# Side-chain changes in a minibinder against a bacterial plasmid stabilization protein

The target is a plasmid stabilization protein from bacteria.

Target sequence: MMCTPRRSDCWVIEVRYHEAAEAELYEALGFLELRAKGLGRRLLREVRRTAARIAECPLLAPEIRPGVRKRGVHTFPYALVYAIEDDGVLILAVAHGSRRPDYWGGRLAAP

Starting binder: QMTIEELLEEYGARIIYVDDDGGWLYFLYEDEDGDYYLMPFYWDPDADEEDLAESLEFNLEYADVFAELFEEFLRAR

Backbone model:
């Protein structure tokens, strides 16, 4: 499996969020934090850890569709759905596991 | 360290459905008031059993929150 090391003078894998994915993240953070203090902050930490693991080894997870992969967020019922671009990773969705498969499909046409 | 089986017994929860395609377990959980909740739990195929047990324990401690979150997505579908 290919992993790209980070170095200040060589390779940088940037992680970006589709606007809809970012909205999903903020909605989840707010929902959880409102119901249990600290729970939203913990979700954010786990999402960031998952995004970092994606940036380190973007090809590790198998494709769920051509050019699209996903990785589960530790502890929380979410996955980061992502595509690999020429200059980085685009997070297409912060997807709760109960969402319909491929509901994010329209986001591939409009980053 | 508690196993997944021990956690399920301690919290009075049981697996009622397994979605192998999605990597989901669905638990029926009974709270202190006798109310039942359906709580989904993502089992990460790359996690070892200790990590899964720790994640499950966390979800069971906040089961009412995670069950409510799931219900919100069902309504939004």
């Amino acid at each position: 499996m290919m992993c790209t090391p980070r170095r200040s003078d060589c390779w940088v894998i940037e992680v970006r969020y589709h606007e809809a994915a970012e909205a999903e993240l903020y909605e989840a953070l707010g929902f959880l934090e409102l119901r249990a203090k600290g729970l939203g902050r913990r979700l954010l930490r786990e999402v960031r850890r998952t995004a970092a693991r994606i940036a380190e080894c973007p090809l590790l997870a198998p494709e769920i569709r051509p050019g699209v992969r996903k990785r589960g967020v530790h502890t929380f019922p979410y996955a980061l759905v992502y595509a690999i671009e020429d200059d980085g990773v685009l997070i297409l969705a912060v997807a709760h596991g109960s969402r319909r498969p491929d509901y994010w499909g329209g986001r591939l046409a409009a980053p | 360290q508690m196993t997944i089986e021990e956690l399920l017994e301690e919290y009075g929860a049981r697996i009622i459905y397994v979605d192998d395609d999605g990597g989901w377990l669905y638990f029926l959980y009974e709270d202190e008031d006798g109310d039942y909740y359906l709580m989904p739990f993502y089992w990460d195929p790359d996690a070892d059993e200790e990590d899964l047990a720790e994640s499950l324990e966390f979800n069971l401690e906040y089961a009412d929150v995670f069950a409510e979150l799931f219900e919100e997505f069902l309504r939004a579908r």

All structures and binding outcomes described here are computational predictions, and none has been measured.

## Helix 2 and the start of helix 3

Asn59Leu produces weaker predicted binding than the starting design, which remains the incumbent, or best design so far. In binder helix 2, Asn59 donates a hydrogen bond to the backbone of target Thr75. The leucine side chain cannot do so and finds no lasting contact in its place, which probably accounts for the loss.

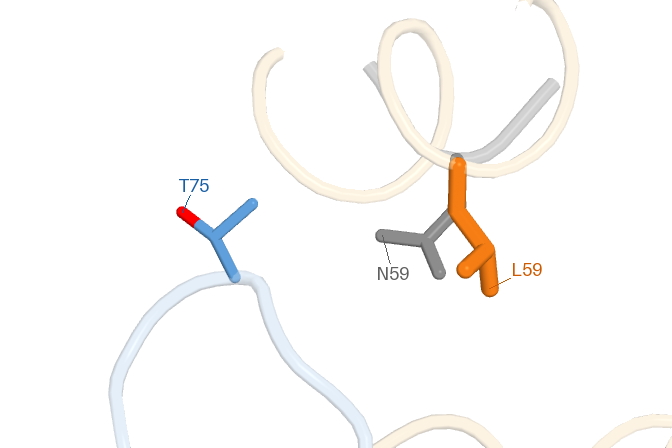
Asn59Leu beside target Thr75, with the old side chain in gray, the new one in orange and the target in blue. Throughout, dashed lines are the polar contacts of just the one model drawn; the text goes by what most predictions agree on, which may be fewer bonds.

The Val65Ser variant is expected to bind about as well as the incumbent and is not carried forward. Either side chain, in binder helix 3, rests against target Arg35. Binder Phe41 and Tyr42 gain contacts around target Val73 and Thr75, while binder Glu68 loses its packing against Arg35. Position 65 thus seems not to require a hydrophobic residue.

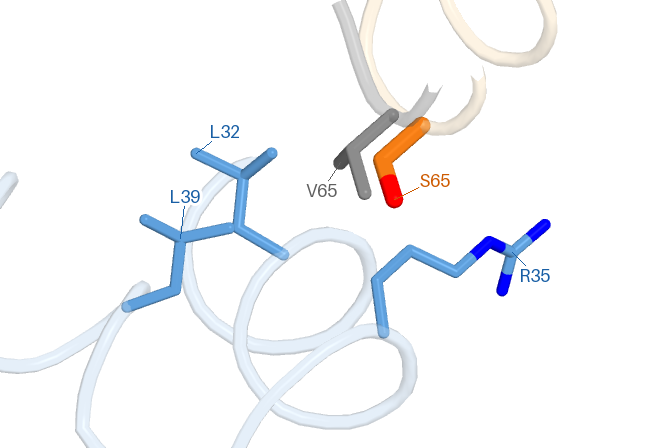
Val65Ser with target Leu32, Arg35 and Leu39.

Carrying Asn59Glu, the binder is predicted to bind worse than the incumbent. The variant cannot be placed reliably on the target, so its contacts are unknown. Glutamate is longer than asparagine and lacks an amide donor, making it a doubtful partner for the backbone of target Thr75.

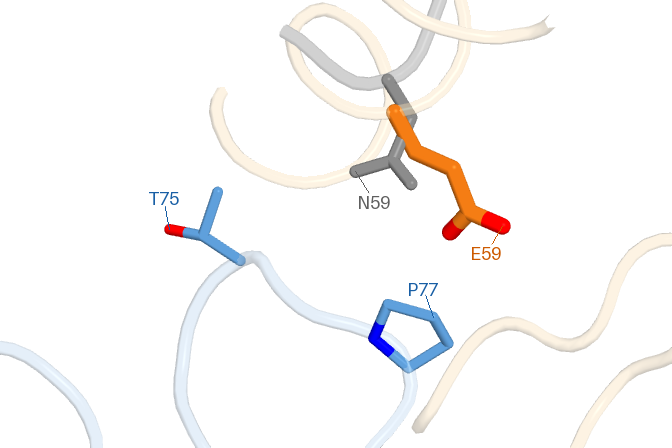
Asn59Glu with target Thr75 and Pro77.

## The binder's sheet

Once Tyr42Glu is made, the modelled interaction is severely undermined. Tyr42, on binder strand 3, lies against target Gly72, where the absence of a side chain lets a flat ring approach the backbone. No dependable arrangement emerges for the variant, but a flexible, charged side chain would plausibly cover this surface poorly.

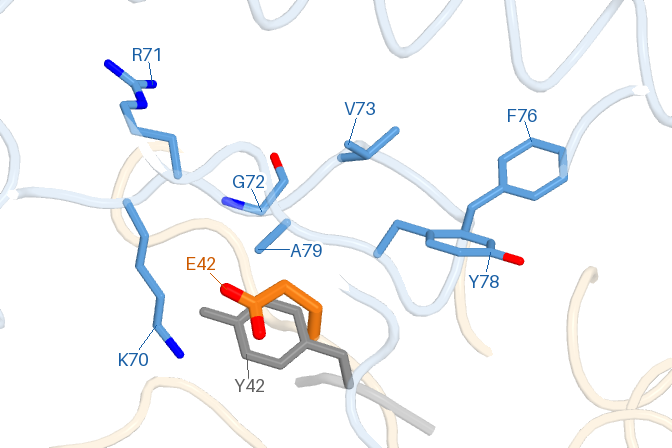
Tyr42Glu among target residues including Lys70, Arg71, Gly72 and Ala79.

In the computed complex, the Trp24Glu variant binds less favorably than the incumbent. Trp24, on binder strand 2, covers target Pro77 and Gly97, whereas glutamate forms a salt bridge with target Lys70. Binder Tyr42 and Phe66 gain contacts, and binder Phe73 leaves target His96. The new charge pair apparently does not repay the loss of the broad indole surface.

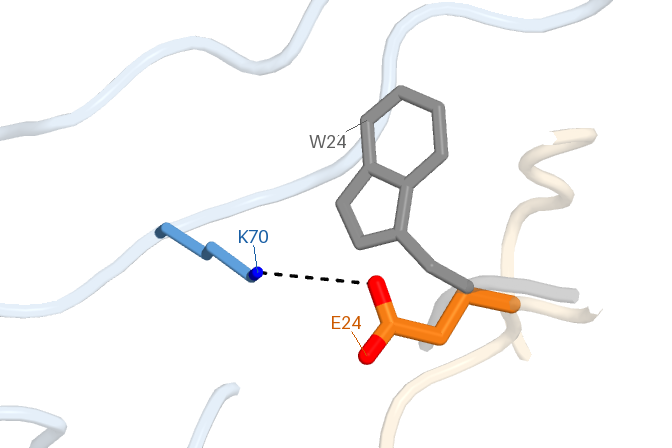
Trp24Glu with target Lys70, the old binder superimposed on the new pose.

What Trp24Tyr produces is weaker predicted binding. Tyrosine keeps an aromatic ring at this strand position, but its placement is too uncertain for contacts to explain the result. Taken with the glutamate variant, it suggests that target Pro77 and Gly97 suit the particular size and shape of tryptophan.

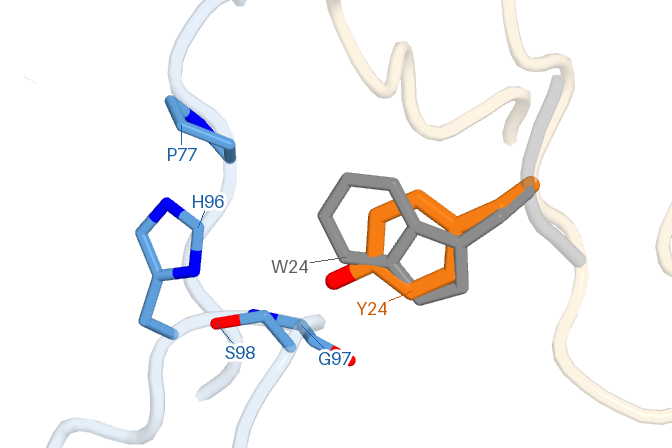
Trp24Tyr superimposed on the earlier design's pose, with target Pro77, His96, Gly97 and Ser98.

## Along target Arg71 to Pro77

The Phe66Tyr variant is expected to bind far worse than the incumbent. Phe66, in binder helix 3, sits against the nonpolar rings of target Phe76 and Pro77. The variant's geometry is uncertain, but the only addition is a hydroxyl, which may lack room or a hydrogen-bonding partner here.

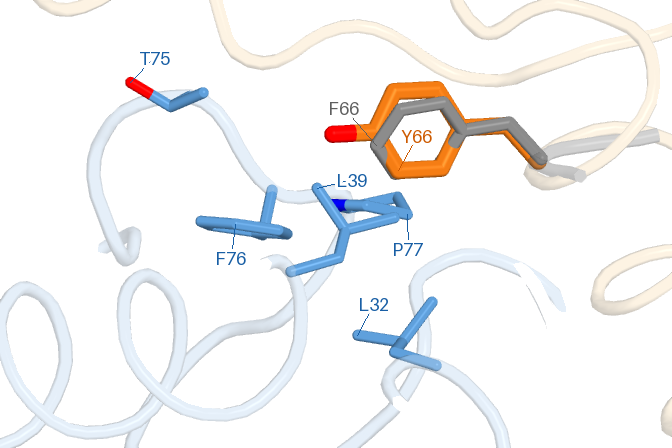
Phe66Tyr with target Leu32, Leu39, Thr75, Phe76 and Pro77.

With Asn59Asp, the binder is predicted to bind much more weakly than the incumbent. No trustworthy placement is obtained, although aspartate nearly matches asparagine in shape. It replaces the amide donor with a negative charge, which would be unfavorable beside the backbone carbonyl of target Thr75. The leucine, glutamate and aspartate results all point to a need for that donor.

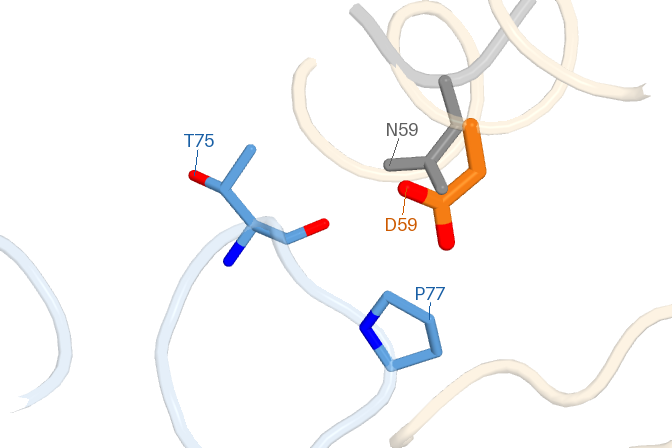
Asn59Asp with target Thr75 and Pro77.

Once Asp44Asn is made, the modelled interaction is strengthened, and this variant becomes the incumbent. Asp44, in a binder loop, has no persistent contact with the target. Asparagine lies against target Arg71 and Gly72 and hydrogen-bonds to the Gly72 backbone. Despite the nearby arginine, a neutral donor appears more useful here than a negative charge. Elsewhere, binder Trp24, Tyr42 and Phe66 gain contacts with target His96, Lys70 and Leu32, respectively, while binder Ser55 loses its hydrogen bond to target Thr75.

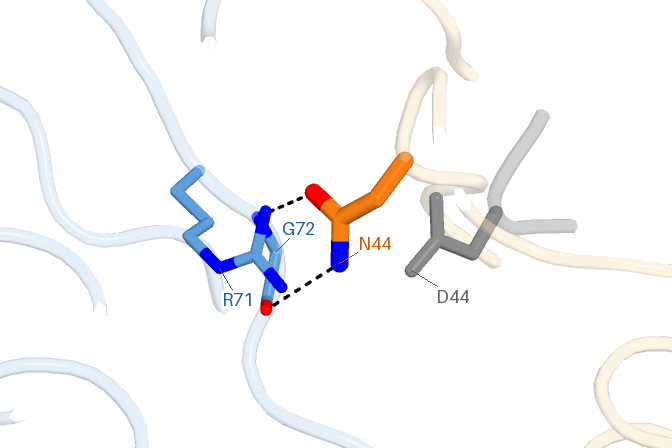
Asp44Asn with target Arg71 and Gly72.

## The faces of helices 2 and 3

In the modelled complex, the Leu69Ile variant binds less favorably than the incumbent. Leu69, in binder helix 3, fits among target Phe31, Tyr78 and His96. Isoleucine, which branches closer to the backbone, keeps Phe31 and His96 but loses Tyr78. Contacts also shift elsewhere, but the result suggests that shape matters here even when volume is unchanged.

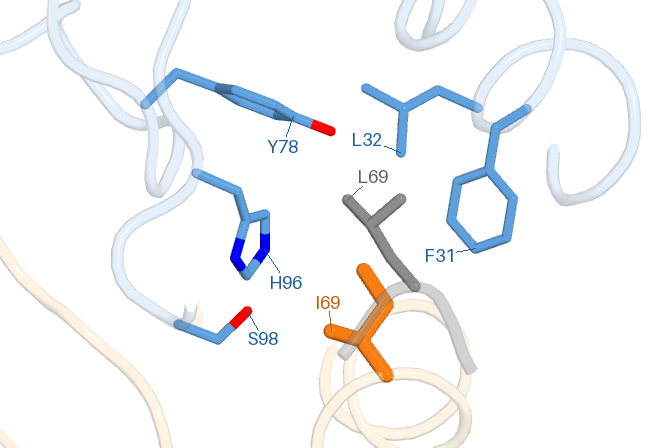
Leu69Ile with target Phe31, Leu32, Tyr78, His96 and Ser98.

Ser55Glu yields weaker predicted binding. In the incumbent, Ser55 of binder helix 2 only grazes target His74 and Thr75. Glutamate engages both and hydrogen-bonds to the Thr75 backbone. However, binder Trp24 and Pro40 lose target His96, and binder Tyr42 loses target Lys70, so accommodating the longer side chain may come at the expense of the sheet's fit.

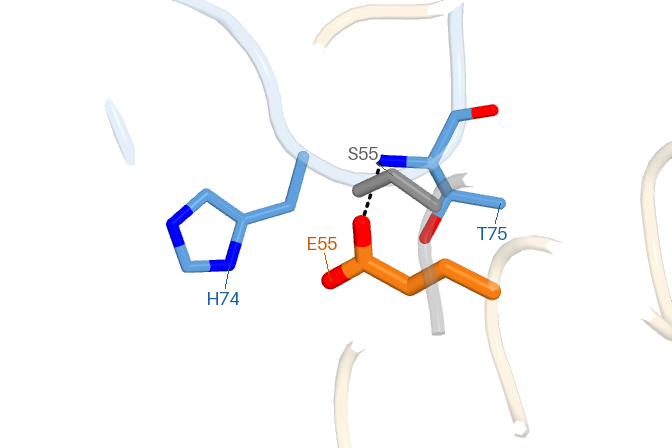
Ser55Glu with target His74 and Thr75.

The Glu68Asp variant is expected to bind worse than the incumbent. From binder helix 3, Glu68 leans on target Phe31 and forms a salt bridge with target Arg35. Aspartate, a methylene shorter, loses the bridge and scarcely reaches Phe31, and binder Leu69, Phe70 and Glu72 also lose contacts. The charge seems useful only with sufficient reach.

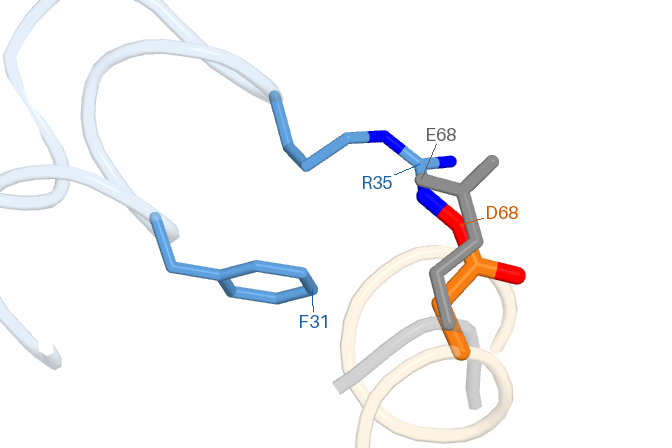
Glu68Asp with target Phe31 and Arg35.

Carrying Phe73His, the binder is predicted to bind better, and the change joins Asp44Asn in the incumbent. Phe73, in binder helix 3, contacts target His96 and Arg99. Histidine keeps His96 and both touches and hydrogen-bonds to target Tyr78. Its ring nitrogens offer a polar interaction unavailable to phenylalanine, which probably outweighs the contact lost between binder Phe66 and target Leu32.

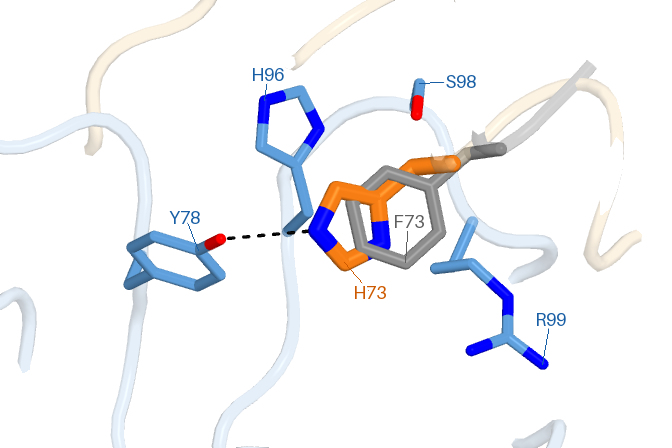
Phe73His with target Tyr78, His96, Ser98 and Arg99.

Once Glu54Gln is made, the computed interaction is weakened. Glu54, in binder helix 2, hydrogen-bonds to target His74, while glutamine keeps no stable contact. Because the two side chains are similar in length, the likely explanation is that a carboxylate accepts this hydrogen bond better than an amide does.

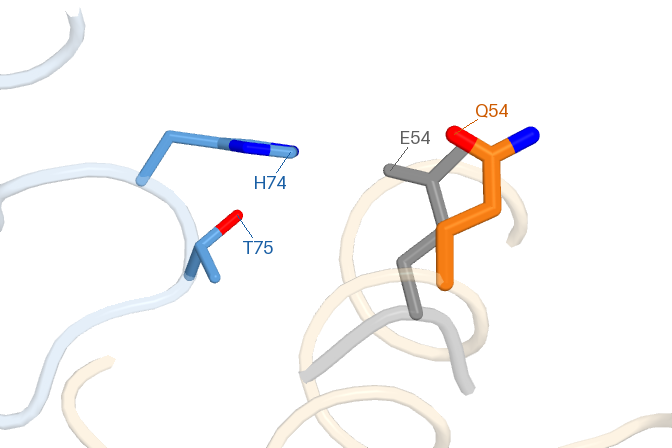
Glu54Gln with target His74 and Thr75.

## Packing around target Thr75 to Tyr78

In the predicted complex, the Pro40Ala variant binds less favorably than the incumbent. The ring of Pro40, on binder strand 3, nestles against target Pro77, His96 and Gly97, which alanine merely brushes. Binder Trp24 and Tyr42 also lose target Ala79, and binder Glu54 loses its bond to target His74. New hydrogen bonds to target His74 and Ser98 apparently do not compensate for the looser packing.

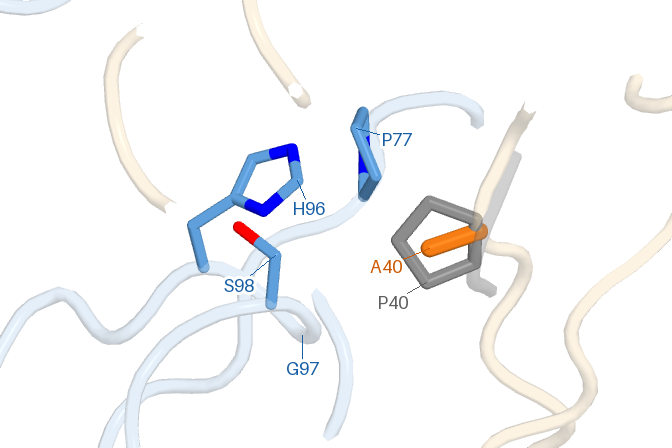
Pro40Ala with target Pro77, His96, Gly97 and Ser98.

What Phe58Leu produces is much weaker predicted binding. Phe58, in binder helix 2, spans target Leu39, Arg42, Thr75 and Phe76. Leucine retains all but Phe76, and binder Trp24 and Tyr42 lose contacts on the sheet side. The size of the effect suggests that the pairing of aromatic rings helps to seat the binder as a whole.

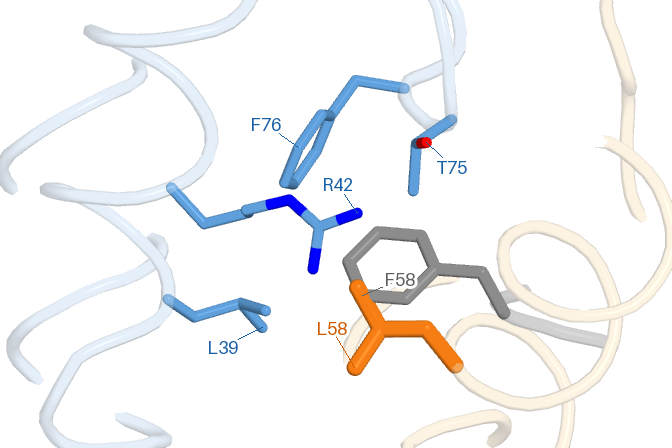
Phe58Leu with target Leu39, Arg42, Thr75 and Phe76.

The Leu69Met variant is expected to bind worse than the incumbent. Methionine keeps leucine's partners, target Phe31, Tyr78 and His96, and adds target Leu32, so the contacts do not explain the decline. One possibility is the cost of ordering a more flexible side chain.

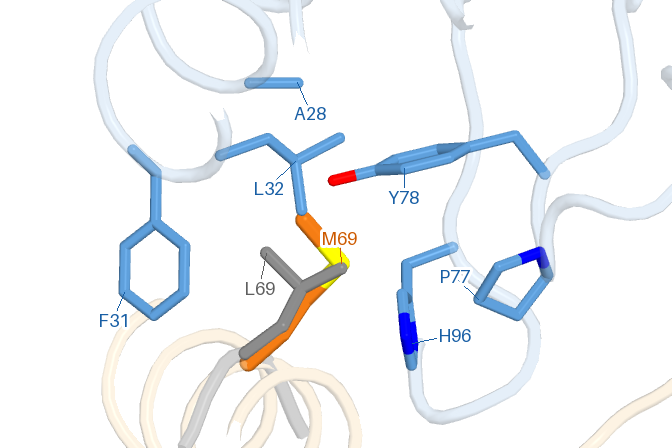
Leu69Met among target residues including Phe31, Leu32, Tyr78 and His96.

Carrying Ser55Ala, the binder is predicted to bind better than the incumbent, and the change is kept. Serine at this helix 2 position makes only glancing contact with target Thr75, whereas alanine settles against it. Alanine also favors helices and has no hydroxyl to strip of water. Together with the glutamate result, this suggests a site suited to a small, nonpolar side chain.

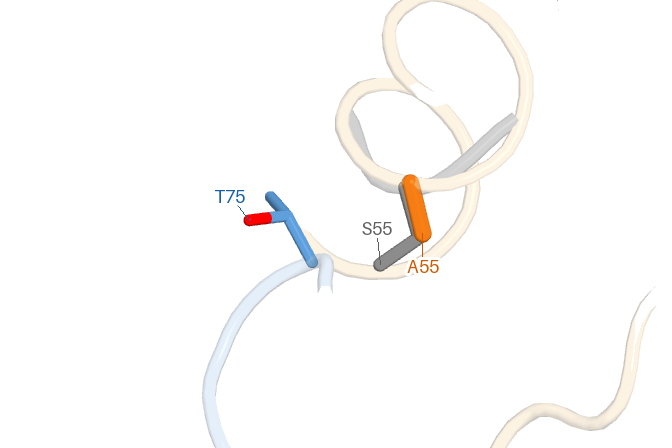
Ser55Ala with target Thr75.

## The interface as a whole

The best design combines Asp44Asn, Ser55Ala and Phe73His. It is predicted to bind far better than the starting binder, and its interface is modelled with confidence.

Final binder: QMTIEELLEEYGARIIYVDDDGGWLYFLYEDEDGDYYLMPFYWNPDADEEDLAEALEFNLEYADVFAELFEEHLRAR

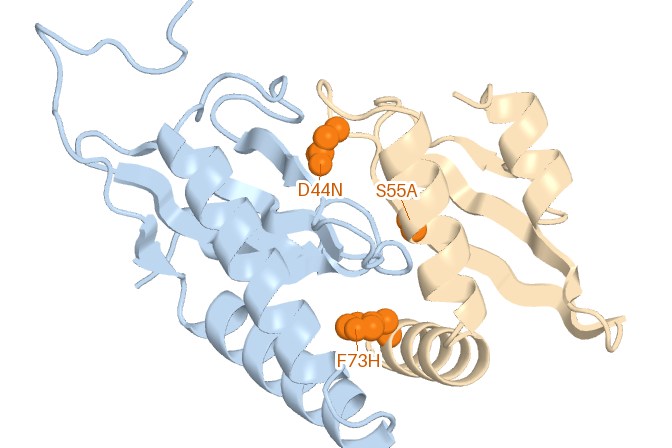
The whole final complex, with the target in pale blue, the binder in pale orange and the side chains introduced by Asp44Asn, Ser55Ala and Phe73His as orange spheres.

The predictions favor a binder built around closely fitted aromatic residues: Phe58 and Phe66 against target Phe76 and its neighbors, Tyr42 over target Gly72, and Trp24 across target Pro77 and Gly97. Binder Pro40 and Leu69 extend this packing around target His96. Even conservative replacements at positions 24, 58, 66 and 69 lower predicted binding, whereas position 65 tolerates serine.

Where the binder meets the backbone of target Gly72 and Thr75, the predictions favor asparagine, at positions 44 and 59 respectively. Opposite the side chains of target His74 and Arg35, they favor glutamate, at positions 54 and 68. A polar ring at position 73 suits target Tyr78, and a small alanine at position 55 suits target Thr75.

On this evidence, the binder features to avoid are acidic residues in place of the sheet's aromatics or the backbone-facing asparagines, a hydroxyl on the ring at 66, smaller side chains at 40, 58 or 68, loss of the charge at 54, and a long, charged side chain at 55.